# Tuning an antibody Fv against an EthD domain-containing protein

The starting design was an antibody Fv whose heavy chain (HC) and light chain (LC) sat across two loops and a helical stretch of an EthD domain-containing protein from Alphaproteobacteria.

Target: MTITVTVMYPNTPGSNFDLDYYLTTHKELVGKTMGSSIINMKVIKGLGTPDPDAAAPFQIMAILEFESIETLHKAMSEHSEEVLGDIPNFTDIKPIVQFSENLN

Starting design: VH: QVQLLQSGAELVRPGSSVKISCKASGYTFTNHDIHWVKQRPGQGLEWIGQIFTLYGFSHYNGNFRDKATLTADKSSSTAYMHLSSLTSEDSAVYFCAREGDKLRILEYWGQGTLVTVSA VL: DIQMTQSPASLSVSVGETVTITCRASENINKQLIWYQQKQGKSPQLLVYAASYLADGVPSRFSGSGSGTQYSLKINSLQSEDFGSYYCQHYKGKVMTFGAGTKLEIK

Predicted structure:
Amino acid sequence: MTITVTVMYPNTPGSNFDLDYYLTTHKELVGKTMGSSIINMKVIKGLGTPDPDAAAPFQIMAILEFESIETLHKAMSEHSEEVLGDIPNFTDIKPIVQFSENLN
Amino acid sequence: QVQLLQSGAELVRPGSSVKISCKASGYTFTNHDIHWVKQRPGQGLEWIGQIFTLYGFSHYNGNFRDKATLTADKSSSTAYMHLSSLTSEDSAVYFCAREGDKLRILEYWGQGTLVTVSA
Amino acid sequence: DIQMTQSPASLSVSVGETVTITCRASENINKQLIWYQQKQGKSPQLLVYAASYLADGVPSRFSGSGSGTQYSLKINSLQSEDFGSYYCQHYKGKVMTFGAGTKLEIK
């Protein structure tokens, strides 16, 4: 079963997110460290909700696909310091991270 | 409620080392990182570094890279700072602090640990 | 590393006065600035984050402002419990640095 990792950055007042750094330097780092383990990677920007007066709950989400939970755990164990340690360089937001099994 | 309880005062000799503890309670230890801050008597604050409690790696202020080693024990919910090769310049109060809901914003502080380096 | 220049180093003021403390960063820190209060013999306490957001329980007589490299903490109508030391800190990037501090004393 393939595994989806969803990394969600809440849209909170007073938060900072350096999107240019994220899409260039951080994305390159993820590719160098975990790229051989990642089947697919997508970054999306929050636009809103069906309520036109409500802001999107998440300003940025990254959606990554891995071949298995074992592949994911190995990639995290080997590369977490580099990838997670880079977060202060682009944001003060604590991401919400969820591992999900693909049901299709 | 969040609490950080630090170990007691230390009186030590030059050239020795000391290990300070910071026991966390009132939350899941691995959900938040711990930072360490130095304050010499009558002086300001210096950031020493942070320990990423879930994964066990650390970032350091360059001034402390050869002085301090930060570790964490998940099973006891305790962060540690080891100070080596002590001199009188290391005499200070040392604080541990936990991030709040945002990264790098130090909302919860320990009571401080006085280290006195004396011949 | 980003250097923080905090001024003044000390102030001697009376209750009821208005006080302004400033911090200058050596480069743009994009409002990633914190103010702490430290009373003598106590741990620092969070006052302001993101340059202008008051932490929970902080009285409205405190306000933070600024952008780019220039930041200020203002205390309106100073109270007796406000005496102590104040520190700014940036949190841009991996390494954080504090300002040298401002000691606020009773005149």

Numbering runs sequentially along each chain; binder residues carry HC or LC, and unprefixed residues belong to the target. CDR-H3 lay at the centre, where HC L103 rested against D92, I93 and K94 and made a backbone hydrogen bond with D92. CDR-H2 covered the helical surface from S80 to G85, while the light chain reached P13, G14 and N16, along with P88, N89 and D92.

All structures and effects on binding described here came from a structure prediction model, not from experiments. Each design modified the baseline, meaning the best design up to that point.

## 1. LC Q32M, LC Y91H

LC Q32 lay against N16, and LC Y91 against D92. With methionine and histidine in their places, predicted affinity increased, and this design became the baseline.

Both contacts survived, and LC M32 also reached T91. Elsewhere, LC N30 hydrogen-bonded to D18, HC K102 traded its bond to P13 for contact with D92, and CDR-H2 lost some packing. A closer fit around T91 and D92 may explain the gain, though neither change was tested alone.

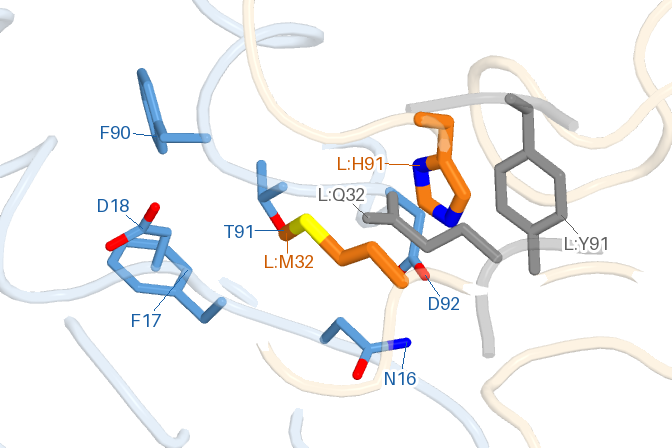
LC Q32M and LC Y91H are shown near N16, T91 and D92, with old side chains gray, new ones orange and target residues blue. Only one of the repeated predictions is pictured each time, with dashes for its possible hydrogen bonds; only those that persist from model to model count as bonds in the text.

## 2. HC N31S, LC A55Q, LC H91Q, LC V95E

HC N31 grazed K94 and LC H91 rested on D92, while LC A55 and LC V95 had no lasting target contact. Predicted affinity decreased.

LC Q91 only brushed P88 and D92, and the other changed positions gained nothing. Despite some new contacts nearby, HC H32 lost its hydrogen bond to K94. That loss, or removing the ring beside D92, may have been responsible.

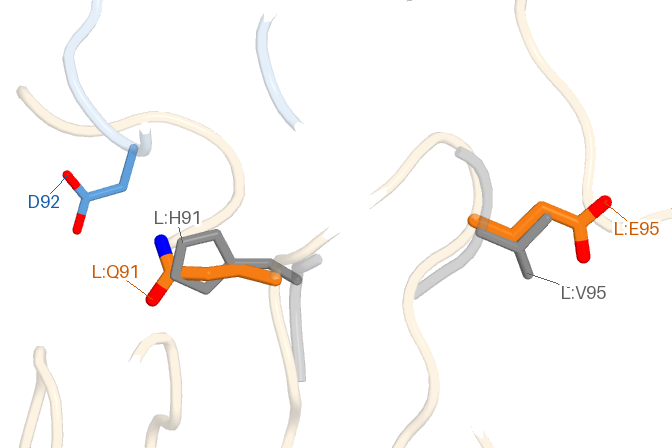
LC H91Q and LC V95E are shown with D92, the old binder overlaid on the new pose.

## 3. HC K102E, LC M32R

HC K102 touched G14, S15 and D92, and LC M32 touched N16 and T91. This design was expected to be a much weaker binder.

It could not be placed reliably on the target. Repulsion between the new glutamate and acidic D92 is a plausible cause, although the arginine may also have contributed.

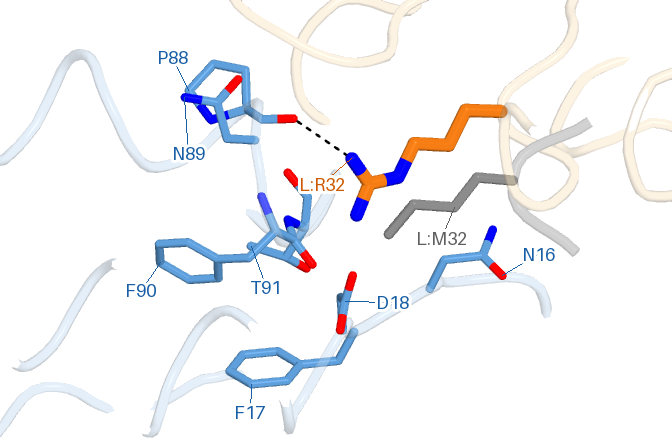
LC M32R is shown near N16, D18 and T91.

## 4. HC H32W, HC L103S, LC Y49R, LC A50Q

HC H32 hydrogen-bonded to K94, HC L103 nestled among P88, D92, I93 and K94, and both LC Y49 and LC A50 met G14. Predicted affinity decreased sharply.

No dependable arrangement emerged. Serine probably gave up leucine's central hydrophobic packing, and the other changes may have crowded or repelled K94 and its surroundings or spoiled the fit at G14.

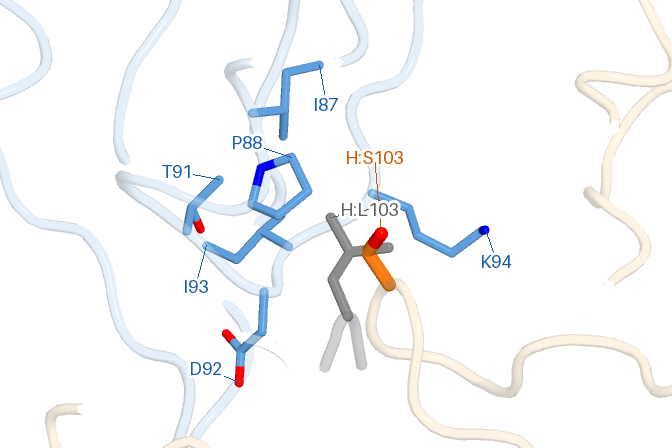
HC L103S is shown among P88, D92, I93 and K94.

## 5. HC H32Y

Tyrosine replaced the CDR-H1 histidine that hydrogen-bonded to K94. The result was expected to be a weaker binder than the baseline.

HC Y32 only skimmed K94, and the bond from LC N30 to D18 disappeared. The longer side chain probably could not reproduce histidine's bonding geometry, and new contacts from HC N31 and HC F57 apparently did not compensate.

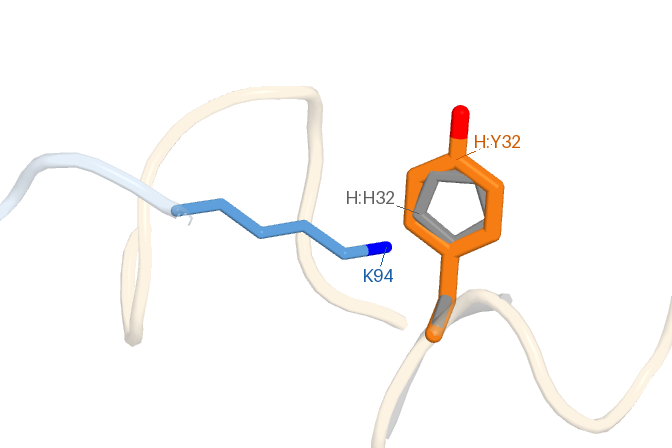
HC H32Y is shown beside K94, the old binder overlaid on the new pose.

## 6. HC E99D

HC E99, which had no consistent target contact, was shortened by one carbon while keeping its charge. Predicted affinity decreased.

Yet HC D99 formed a salt bridge with K94, and hydrogen bonds to the P13 and P88 backbones appeared elsewhere. The contacts did not explain this outcome: an attractive new interaction need not improve the whole design.

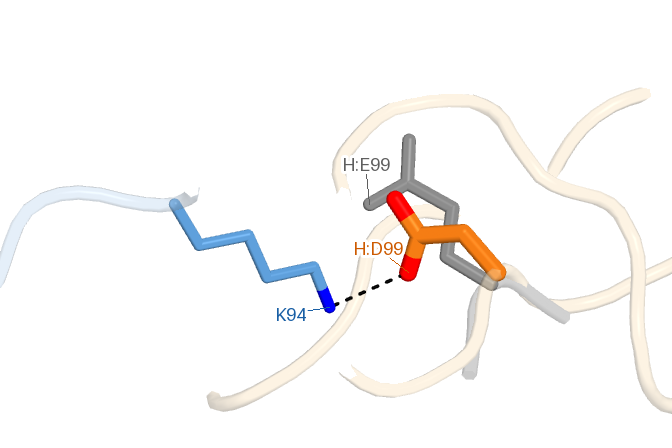
HC E99D is shown with K94, the old binder superimposed on the new pose.

## 7. LC Y49P

The framework residue LC Y49 leaned on G14. With proline there, the Fv was expected to be a weaker binder.

Proline made no lasting contact, and neighbouring LC A50 and LC Y53 lost their packing on G14 and P13, respectively. The tyrosine probably helped position CDR-L2, a job that proline's small ring and restricted backbone would do poorly.

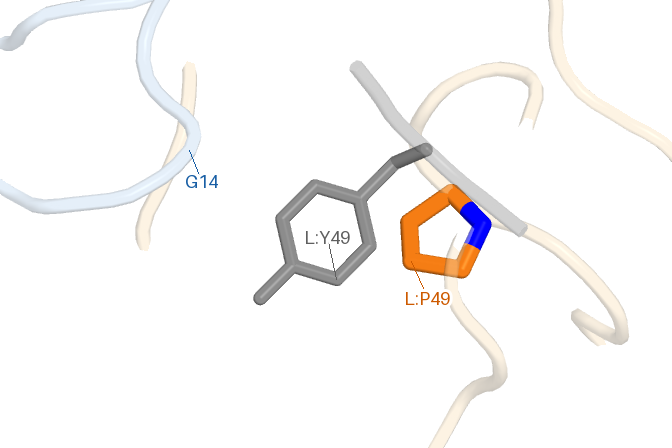
LC Y49P is shown beside G14.

## 8. LC Y53S

The ring of LC Y53 covered P13 and G14. Changing it to serine brought a large decrease in predicted affinity.

Serine did not hold on to the target, and contacts from other residues to G14, S15 and D18 also vanished. Proline and glycine offer a surface well suited to a flat aromatic ring, so this single change suggested that the tyrosine anchored that side of the interface.

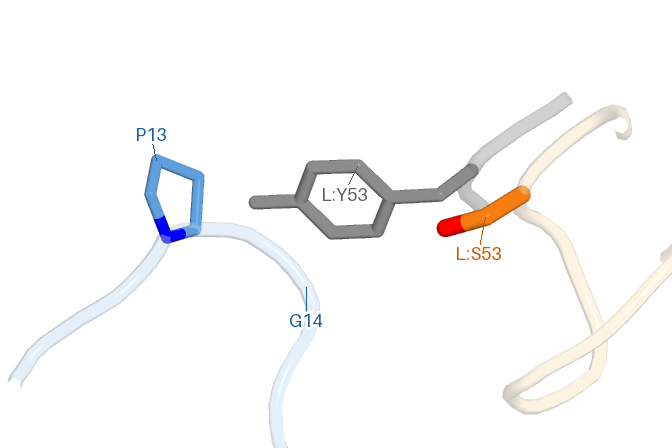
LC Y53S is shown with P13 and G14.

## 9. HC Y55K, HC L103I, HC R104S, HC I105S

HC Y55 touched L84, and HC L103 occupied its central site. HC R104 lay on P88 and hydrogen-bonded to N89, while HC I105 grazed D92. A much weaker binder was predicted.

HC I103 now faced T12, S15 and D92, and HC S104 took over the backbone bond to D92. HC K55 touched the helical surface only lightly, and HC S105 had no steady partner. CDR-H3 appeared to have slipped by one residue, probably sacrificing its central packing.

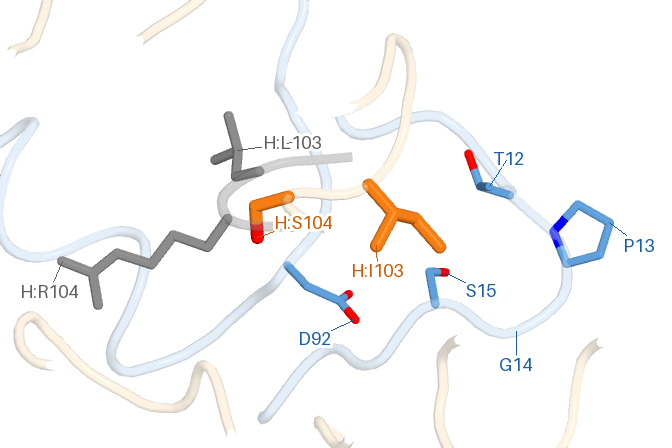
HC L103I and HC R104S are shown near T12, S15 and D92, the old binder overlaid on the new pose.

## 10. HC F52P, HC L103M, LC Y53W, LC G93L

HC F52 contacted G85 and P88, HC L103 filled the central site, LC Y53 covered P13 and G14, and LC G93 shared a backbone hydrogen bond with N89. Predicted affinity decreased greatly.

The modelled complex was too uncertain to interpret. Adding a proline and removing a glycine both restrict the backbone and could have distorted the loops, but no single change could be blamed.

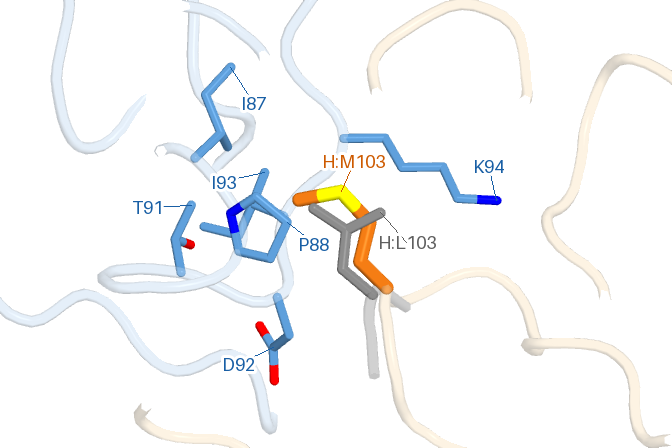
HC L103M is shown among I87, P88, D92 and K94.

## 11. HC D101S, HC L103Y, HC R104L, LC A50T

HC D101 brushed K94, HC L103 sat between P88 and K94, HC R104 engaged P88 and N89, and LC A50 met G14. This combination was expected to be a far weaker binder.

The model found no convincing placement. Tyrosine may have been too bulky for the leucine's site, although the accompanying changes left that uncertain.

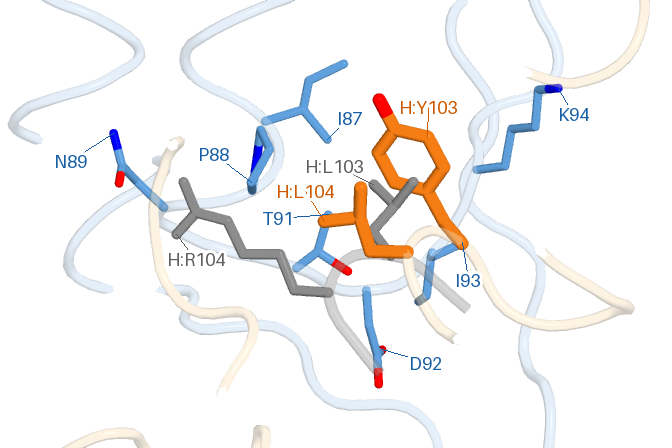
HC L103Y and HC R104L are shown near P88, N89, D92 and K94.

## 12. HC K102V

Valine replaced the lysine that stretched along G14, S15 and D92. Predicted affinity decreased.

HC V102 kept only the D92 contact, and hydrogen bonds shifted elsewhere, with HC H32 releasing K94. A short, neutral side chain probably lacked both the reach to span the two target loops and the charge to complement D92.

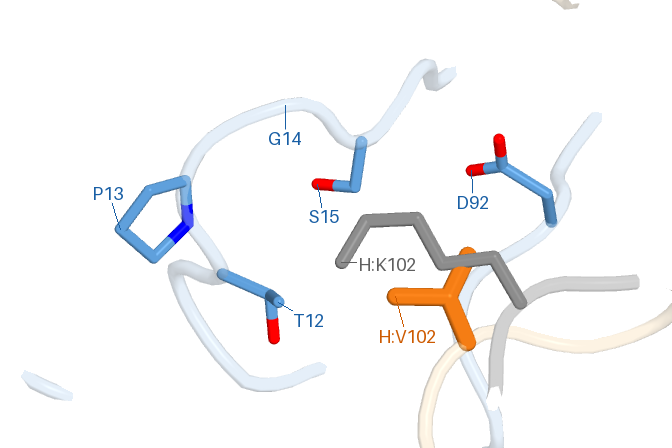
HC K102V is shown with G14, S15 and D92.

## 13. HC F52N, HC K102R, LC A55Q, LC V95E

HC F52 lay against G85 and P88, and HC K102 against G14, S15 and D92; neither light-chain residue had a steady target contact. Predicted affinity increased, and all four changes entered the baseline.

HC R102 formed a salt bridge with D92, touched S15 and hydrogen-bonded to the P13 backbone. HC N52 merely grazed L84, but HC Y55 gained packing on M76 and S80. LC Q55 and LC E95 stayed disengaged. Arginine's broad, charged tip plausibly helped by linking both target loops, though its contribution was not isolated.

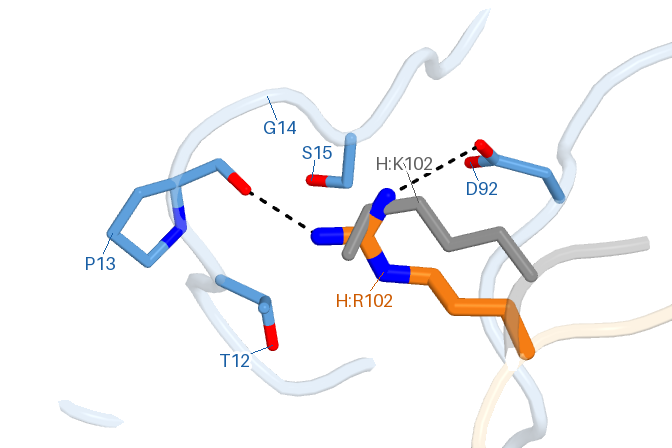
HC K102R is shown with P13, S15 and D92.

## 14. HC R104H

In the new baseline, HC R104 rested on P88. The histidine version was expected to be a stronger binder and became the baseline.

HC H104 kept that contact, and HC L103 also settled against P88. K94 exchanged its hydrogen bond with HC N31 for one with the HC G100 backbone and gained a salt bridge with HC E99. A compact ring against the proline may have let CDR-H3 seat better.

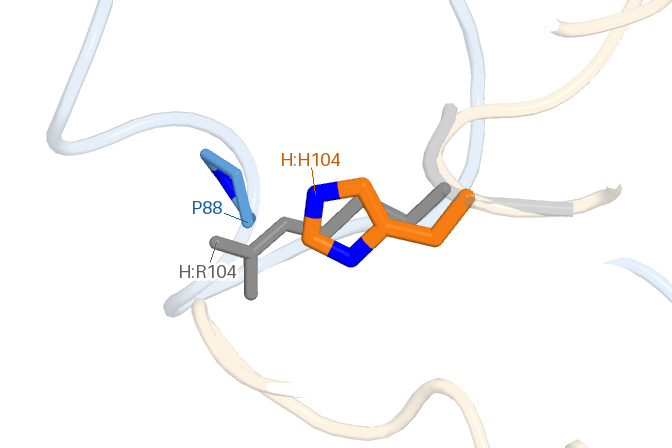
HC R104H is shown beside P88.

## 15. HC R102Y, HC H104R, LC M32Q, LC H91Y

Tyrosine replaced the arginine linking P13, S15 and D92. The starting residues returned at HC H104, which touched P88, at LC M32, which touched N16 and D92, and at LC H91, which touched D92. Predicted affinity decreased.

HC Y102 still bonded to P13 but could not form the D92 salt bridge. The restored residues kept similar partners, while the contacts from HC G100 to K94 and HC L103 to P88 disappeared. Losing the salt bridge and undoing earlier gains probably both mattered.

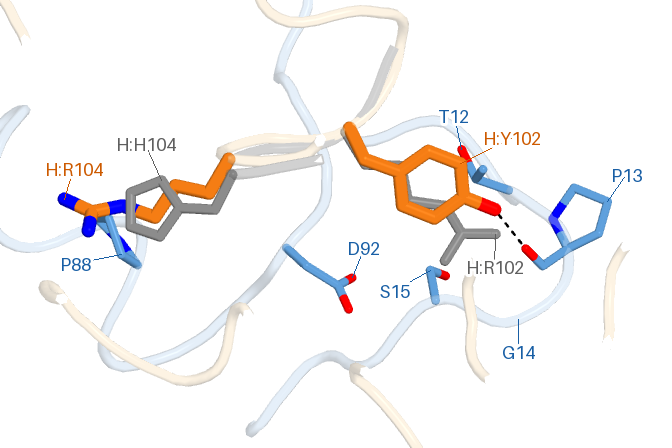
HC R102Y and HC H104R are shown near P13, S15, P88 and D92.

## 16. HC S58K, HC D101E, LC M32S, LC Y53N

HC S58 and HC D101 lightly touched E81 and K94, respectively. LC M32 lay against N16 and D92, and LC Y53 covered P13 and G14. A weaker binder was expected from these changes.

Both heavy-chain positions remained marginal. LC S32 hydrogen-bonded to N16 but left D92, LC N53 only skimmed its partners, and K94 lost its bonds to HC E99 and HC G100. Reduced light-chain packing and a looser hold on K94 were likely causes.

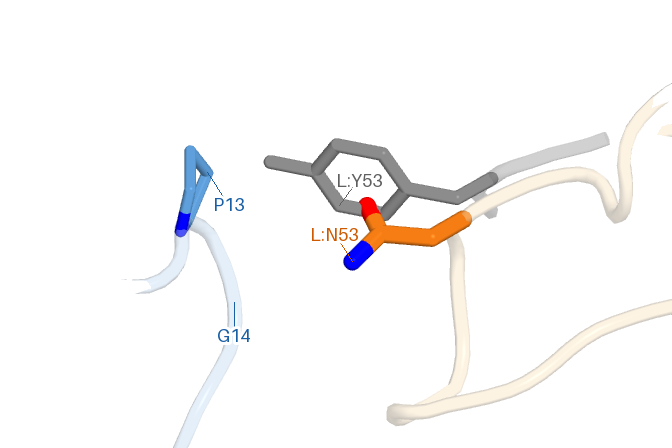
LC Y53N is shown with P13 and G14.

## The resulting Fv

Design 14 was the best overall and was expected to be a much stronger binder than the start. It carried HC F52N, HC K102R, HC R104H, LC Q32M, LC A55Q, LC Y91H and LC V95E.

Final design: VH: QVQLLQSGAELVRPGSSVKISCKASGYTFTNHDIHWVKQRPGQGLEWIGQINTLYGFSHYNGNFRDKATLTADKSSSTAYMHLSSLTSEDSAVYFCAREGDRLHILEYWGQGTLVTVSA VL: DIQMTQSPASLSVSVGETVTITCRASENINKMLIWYQQKQGKSPQLLVYAASYLQDGVPSRFSGSGSGTQYSLKINSLQSEDFGSYYCQHHKGKEMTFGAGTKLEIK

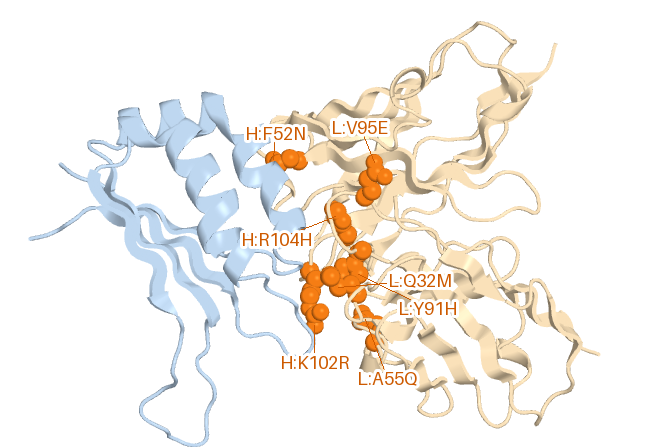
The whole final complex is shown with the target pale blue, the binder pale orange and side chains that differ from the start as orange spheres.

## What this target wants from a binder

The predictions favored a CDR-H3 seated around P88, D92 and K94, with a long, positive side chain at HC 102, leucine at HC 103 and histidine at HC 104. Every design replacing that leucine fared far worse, although each carried other changes too.

Around this core, single changes supported keeping the aromatic rings of LC Y49 and LC Y53 by the P13–G14 loop, histidine at HC 32 to bond with K94, and glutamate over aspartate at HC 99. LC M32 and LC H91 were favored as a pair near N16 and D92. HC Y55 and HC F57 supplied aromatic packing on the helical surface, though neither was tested alone.

The predictions argued against trimming these packing residues, placing a short or acidic side chain at HC 102, and introducing proline near the contact loops. Extra hydrogen bonds or salt bridges did not by themselves ensure higher predicted affinity.